Side-chain swaps in a minibinder against a bacteriocin immunity protein

The target was a bacteriocin immunity protein from Bacillota, or possibly one domain of it.

Target sequence: MDKKLTFKELVELVNKICNPKLSDEEVREYIEILEDNVPHPAPSDLLFGNKENLSPEEVVDIALEYEEEK

Starting binder sequence: SSAAFKRRQDMMSDQGKVMFRLLKYSYDKIAEKNPGLSPKEVVEIILERAKDSPPTSKLALGHFVLALAESSKSPRVRRDLLEMVEIIKALQ

Structure prediction before any mutation:
Amino acid sequence: MDKKLTFKELVELVNKICNPKLSDEEVREYIEILEDNVPHPAPSDLLFGNKENLSPEEVVDIALEYEEEK
Amino acid sequence: SSAAFKRRQDMMSDQGKVMFRLLKYSYDKIAEKNPGLSPKEVVEIILERAKDSPPTSKLALGHFVLALAESSKSPRVRRDLLEMVEIIKALQ
């Protein structure tokens, strides 16, 4: 069973994804880990499209609270 | 990563570098999930997601599409992508 990351660990992960010093491969791995730990299907879009200048905490809140529309 | 993408990424601010990287990830994932889409069609999907984004995200998208055009072997694909750059500039 994969362990679920805590809120704090998810925020730290978002901060890492936003670190310009990381390699492309490191960031890809971090985005994939984020995707595996949240119900949101594409949480990296919250970072790119950032219409509201979301904080890392707000990104994680939205990603965790995501509800699929039927 | 290809030299065109690296060169354009290196020209950007720290925030631009992050946005450029996220764009590359998004492009690769959409293309992987949808192998029948042309590069232009993938960019259109990304552009729709980014229409209300801040100017820095749109600037990064413009640079990303330029890098795609520069790396393309197809003259038709290059032309289509350069047309998309003009559309992106017009949204700013």

All structures and binding outcomes here were predicted from modeled interfaces, and none was measured.

The first design carried Arg21→Leu in the binder's second helix. Arg21 had hydrogen-bonded to the target backbone at Asn19, Pro20 and Leu22, formed a salt bridge with target Asp24 and rested on target Val27. With this swap, affinity was predicted to increase, and the design became the baseline. The leucine lay against target Leu22 and Val27, binder Lys24 took over the bridge to Asp24, and binder Glu32 paired with target Arg28, although binder Arg49 lost its bridge to target Asp45. A nonpolar side chain probably suited this patch, with a neighbor supplying the charge.

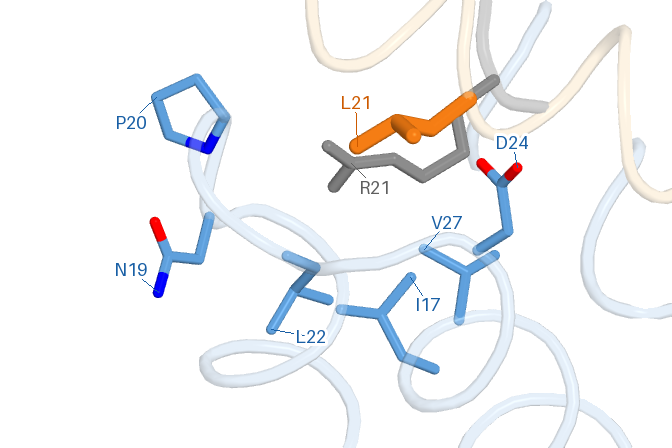
Arg21→Leu, with the old side chain in gray, the new one in orange, and target residues including Pro20, Leu22, Asp24 and Val27 in blue. In every panel, a dashed line is a polar contact in that particular model; only those that persist from model to model count as bonds in the text.

Leu22→Ala shortened the adjacent binder residue, which had packed against target Leu47 and Phe48. Compared with the baseline, its predicted binding was judged far worse. No reliable bound arrangement emerged, suggesting that a methyl group could not replace the leucine's hydrophobic contact.

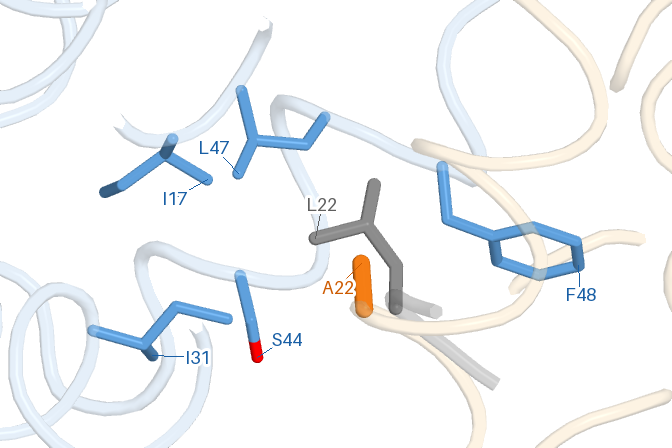
Binder Leu22→Ala beside target Ile17, Ile31, Leu47 and Phe48.

Asp14→Tyr changed a second-helix residue that had rested on target Pro20. The model marked this binder as likely much looser than the baseline. The tyrosine kept that contact and added a hydrogen bond to the backbone of target Cys18, but binder Leu21 lost its packing on target Leu22, as did binder Tyr25 on target Glu35 and binder Ser53 on target Phe48. The ring may have gained its local contact by shifting the rest of the binder.

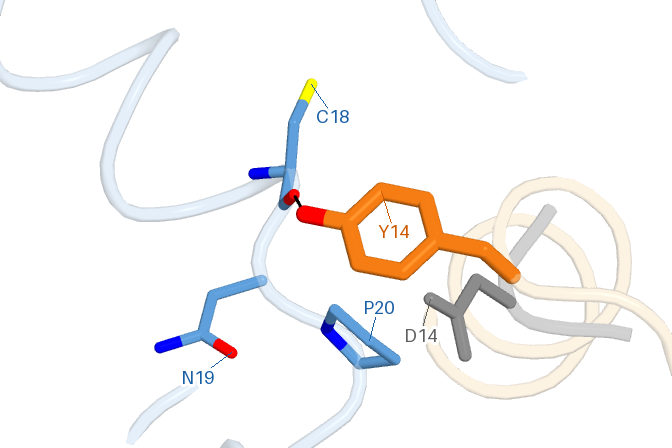
Asp14→Tyr beside target Cys18, Asn19 and Pro20.

Ala50→Trp enlarged a third-helix residue that had touched target Phe48. With tryptophan there, affinity was expected to decrease. The indole still met Phe48 and hydrogen-bonded to target Asp45, while binder Pro54 came away from target Gly49. Its bulk probably disturbed the binder loop that followed the helix.

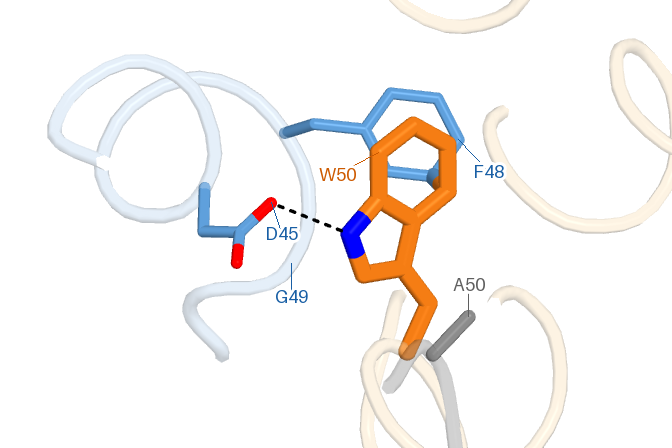
Ala50→Trp with target Asp45, Phe48 and Gly49.

Lys17→Trp replaced another second-helix residue lying against target Pro20. Set against the baseline, its computed binding was equivalent. The tryptophan packed on Pro20 and hydrogen-bonded to its backbone, while binder Leu21 lost touch with target Leu22. The gain and the loss may have canceled, and lysine was retained.

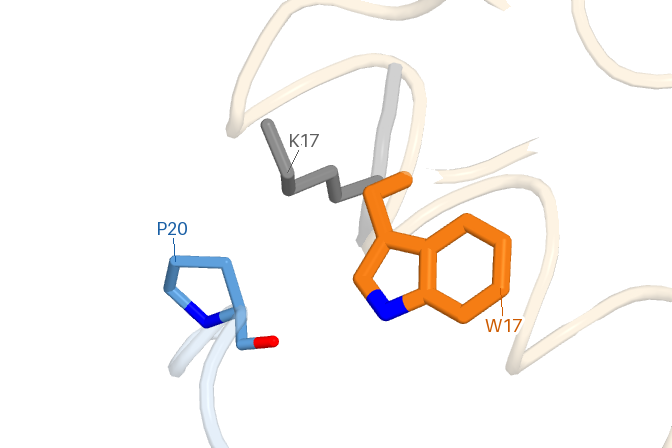
Lys17→Trp next to target Pro20.

Leu23→Tyr put an aromatic ring where the second helix had met target Phe48. The prediction was for a looser binder than the baseline. Tyrosine maintained the contact, and binder Arg49 regained its bridge to target Asp45, but binder Ser53 and Ser57 no longer packed on Phe48. The larger side chain seemed to crowd the other residues sharing that ring.

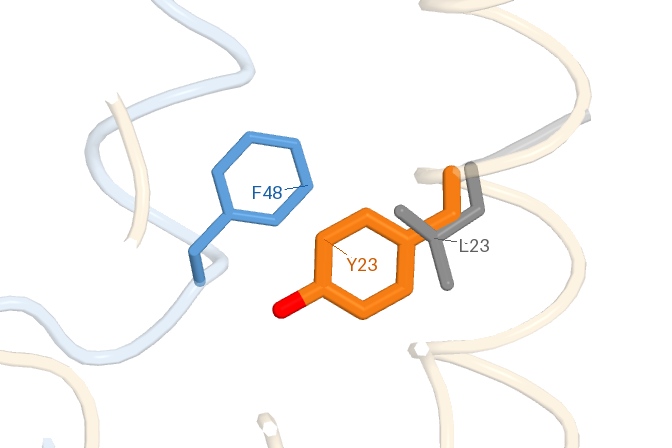
Leu23→Tyr next to target Phe48.

Met19→Leu + Ser53→Gly altered two binder residues that had both touched target Phe48, one from the second helix and one from the loop after the third. With the pair in place, affinity was predicted to rise, and this design became the baseline. Leu19 still met Phe48, whereas Gly53 only grazed the target from Phe48 to Lys51. Binder Asp52 gained a backbone-to-backbone hydrogen bond with target Lys51, binder Arg49 bridged to target Asp45, and binder Leu22 reached target Ile31. Glycine might have let the loop settle differently, but this design alone could not apportion the credit.

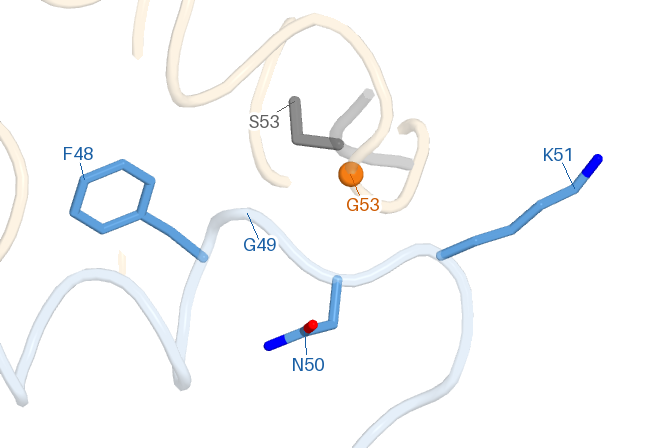
Ser53→Gly alongside target Phe48, Gly49, Asn50 and Lys51.

Gln15→Ser shortened a second-helix residue that had only brushed target Asn53. Its modeled binding was judged equivalent to that of the baseline, which was kept. Serine made no lasting target contact, and binder Leu22 slipped off target Ile31. Neither contact appeared to contribute much.

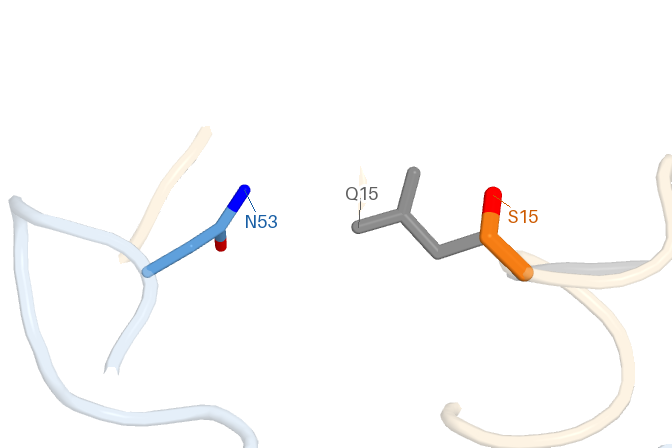
Gln15→Ser with target Asn53.

Gln9→Asn trimmed a first-helix residue that had scarcely reached target Pro20. The calculation placed this binder about on par with the baseline, and the swap was not kept. Asparagine found no steady partner, and binder Leu21 lost its contact with target Leu22. The position was probably too peripheral for so mild a change to matter.

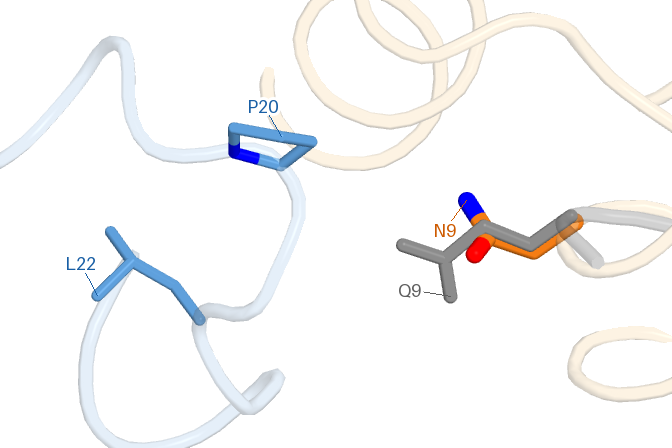
Gln9→Asn with target Pro20 and Leu22.

Lys17→Glu + Tyr25→Leu changed two second-helix residues. Lys17 had rested on target Pro20, while Tyr25 had lain across target Arg28, Ile31, Glu32 and Glu35 and hydrogen-bonded to Glu35. Under these swaps, affinity was expected to fall sharply. The binder could not be placed on the target with confidence. Losing the broad ring, adding negative charge against an acidic target, or both could have been responsible.

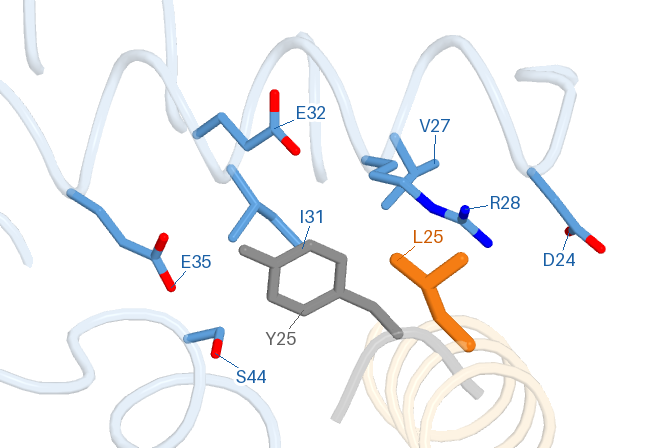
Tyr25→Leu among target residues including Arg28, Ile31, Glu32 and Glu35.

Leu19→Met restored the binder's original residue where leucine had touched target Phe48. Weighed against the baseline, its predicted binding was better, and it became the new baseline. Methionine reached both Leu47 and Phe48 of the target, and binder Leu22 exchanged target Ile31 for Phe48. The flexible, unbranched chain may have fitted among its neighbors more easily than leucine. The reversal also pointed to Ser53→Gly as the source of the earlier paired gain.

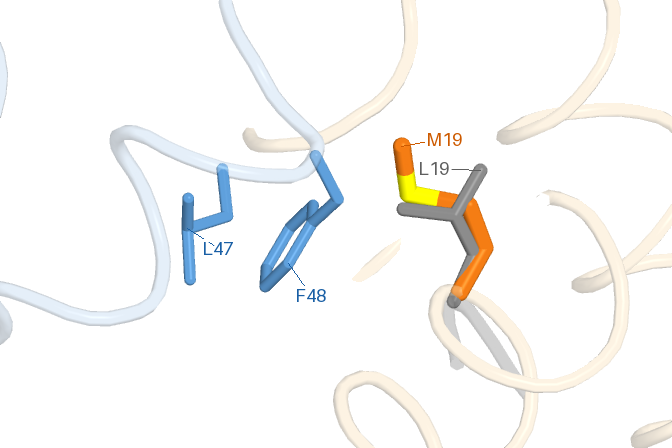
Leu19→Met beside target Leu47 and Phe48.

Met12→Leu changed a binder loop residue that had made no consistent contact with the target. The model marked this binder as likely tighter than the baseline, and the swap was carried forward. Leucine had no steady target partner either, so the contacts did not explain the result.

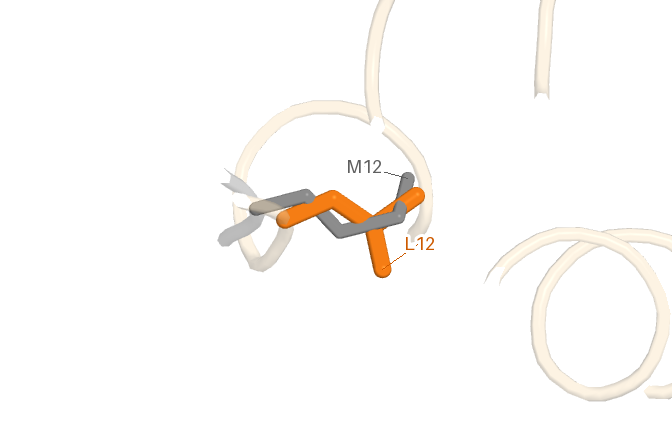
Met12→Leu, with no target residue near enough to be drawn.

Gly53→Ala added a methyl group where the binder loop had skimmed target Phe48 through Lys51. With alanine there, affinity was predicted to drop steeply. Ala53 packed on target Phe48, and binder Asp52 and Pro54 on target Lys51 and Gly49, respectively. However, the backbone hydrogen bond to Lys51 disappeared, as did the bridge from binder Arg49 to target Asp45. That hydrogen bond had also been absent with serine, suggesting that the loop needed a conformation or a close approach available to glycine.

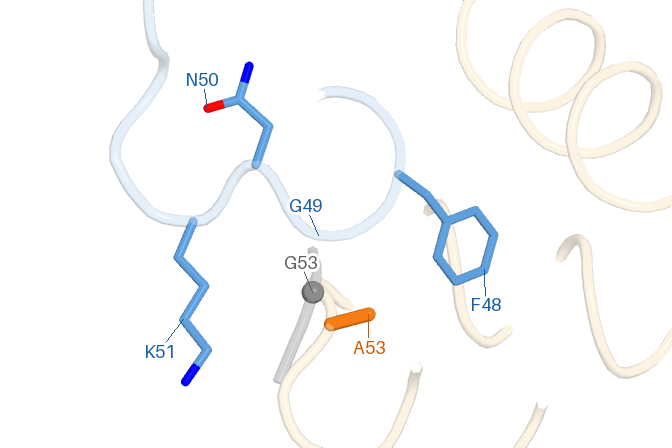
Gly53→Ala alongside target Phe48, Gly49, Asn50 and Lys51.

Asp52→Glu lengthened the loop residue whose backbone had bonded to that of target Lys51. Its computed binding was judged equivalent to the baseline's, and aspartate stayed. The hydrogen bond persisted, as was reasonable for an interaction that did not use the side chain.

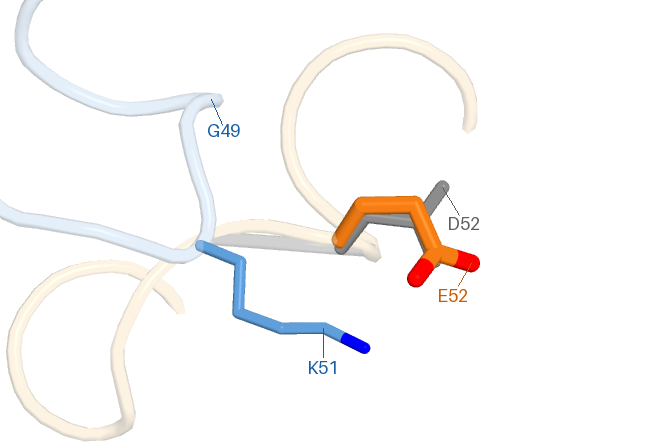
Asp52→Glu near target Gly49 and Lys51.

Tyr25→Phe removed the hydroxyl from the binder ring that had covered target Arg28, Ile31, Glu32 and Glu35. The prediction put this binder level with the baseline, which kept its tyrosine. Phenylalanine lost Glu35, hydrogen bond included, but held the other contacts and reached target Val27. The ring's packing therefore seemed to matter more than the hydroxyl.

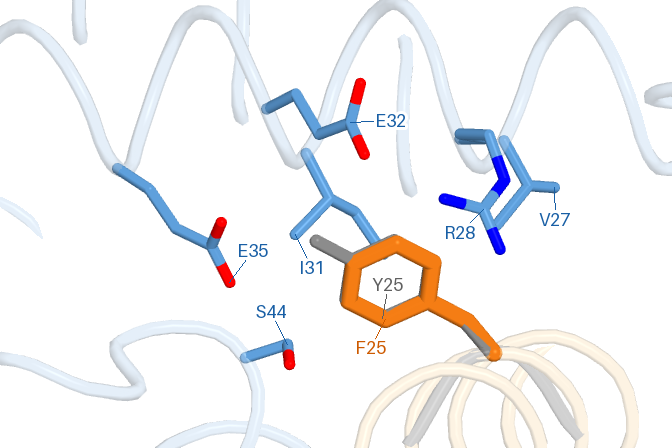
Tyr25→Phe among target Val27, Arg28, Ile31, Glu32 and Glu35.

Leu22→Glu + Asp52→Tyr replaced the binder leucine that had sat on target Leu47 and Phe48, together with the loop residue bonded to the backbone of target Lys51. Given both swaps, affinity was expected to decrease greatly. Modeling yielded no dependable complex. A carboxylate in a hydrophobic site was the likelier cause, since burying a charge is costly and alanine had also fared badly there, but the tyrosine's part was not tested separately.

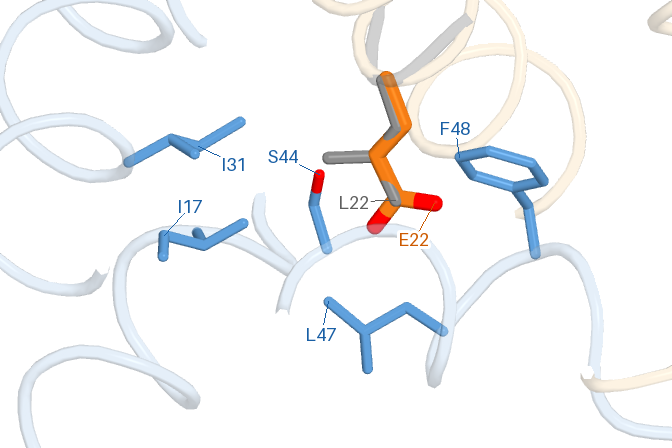
Binder Leu22→Glu, laid onto the earlier design's pose, with target Ile17, Ile31, Leu47 and Phe48.

Met19→Val placed a short, branched side chain where methionine had spanned target Leu47 and Phe48. Compared with the baseline, its predicted binding was about the same, and methionine remained. Valine touched only Phe48, while binder Leu22 added a contact with target Ile31. Reaching Leu47 from position 19 was thus apparently dispensable, and leucine's poorer showing there may have reflected its particular shape.

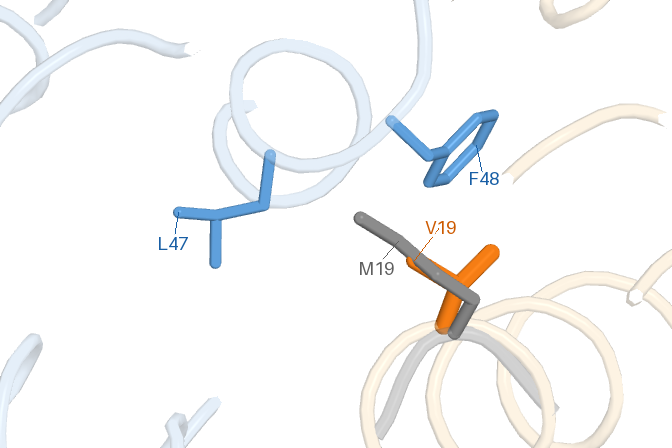
Met19→Val beside target Leu47 and Phe48.

Leu22→Phe enlarged the binder residue resting on target Leu47 and Phe48 while keeping it nonpolar. The model rated this binder as likely far looser than the baseline. The ring contacted target Ile17, Cys18, Ile31 and Leu47 but gave up Phe48. Taken with the alanine design, this suggested that the site selected for size and shape as well as hydrophobicity.

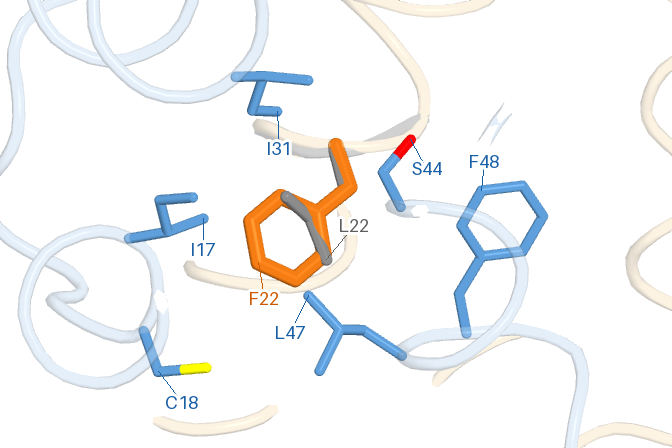
Binder Leu22→Phe among target Ile17, Cys18, Ile31, Leu47 and Phe48.

Leu23→Trp introduced an indole where the binder's leucine had leaned on target Phe48. With this swap, affinity was predicted to fall a long way. Tryptophan still touched Phe48, but packing was lost between binder Met19 and target Leu47, binder Tyr25 and target Glu32, and binder Ala50 and target Phe48. As with tyrosine, extra bulk probably pushed other contacts apart.

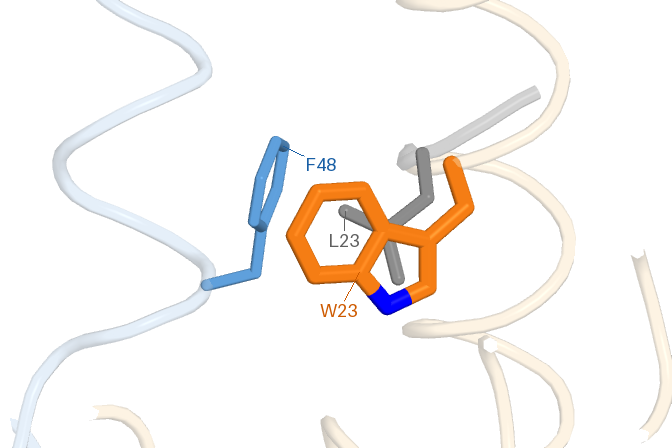
Leu23→Trp next to target Phe48.

The best design overall combined Met12→Leu + Arg21→Leu + Ser53→Gly. Its predicted binding was far better than that of the starting binder, and its interface was modeled with confidence.

Final binder sequence: SSAAFKRRQDMLSDQGKVMFLLLKYSYDKIAEKNPGLSPKEVVEIILERAKDGPPTSKLALGHFVLALAESSKSPRVRRDLLEMVEIIKALQ

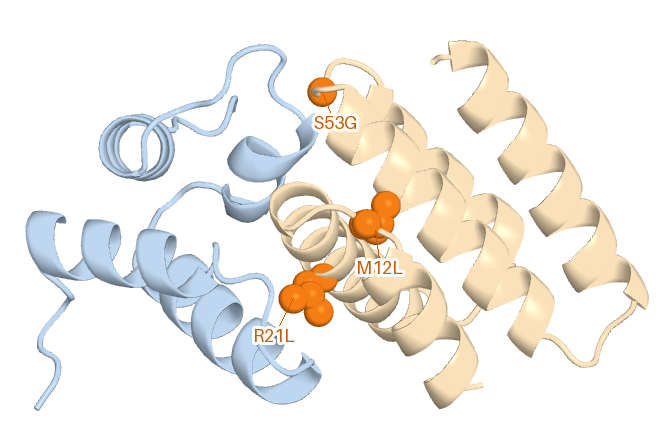
The whole final complex, with the target in pale blue, the binder in pale orange, and the side chains that differ from the start as orange spheres.

The predictions favored a binder that surrounded target Leu47 and Phe48 with closely fitted, mostly nonpolar side chains. On the binder, that meant leucine at positions 22 and 23, methionine or valine at 19, and a small alanine at 50, with Ser57 hydrogen-bonding to the backbone of target Phe48. Glycine was preferred at binder position 53, probably because it let residue 52, whether aspartate or glutamate, pair its backbone with target Lys51.

Elsewhere on the binder's second helix, the predictions favored leucine at 21 against target Leu22 and Val27, and accepted either tyrosine or phenylalanine at 25 across the target helix bearing Ile31. Salt bridges accompanied this packing, from binder Lys24, Lys29, Glu32 and Arg49 to target Asp24, Glu32, Arg28 and Asp45, respectively, though none of those binder positions was varied. Leucine was also preferred at binder position 12, for no reason visible in the contacts.

The predictions disfavored the aromatic residues tried at binder positions 14, 22, 23 and 50, alanine at 22 or 53, and, less certainly, a negative charge at 22. A new hydrogen bond or a wider local contact brought no predicted gain when it came at the expense of the packing around target Phe48 and the loop beside it.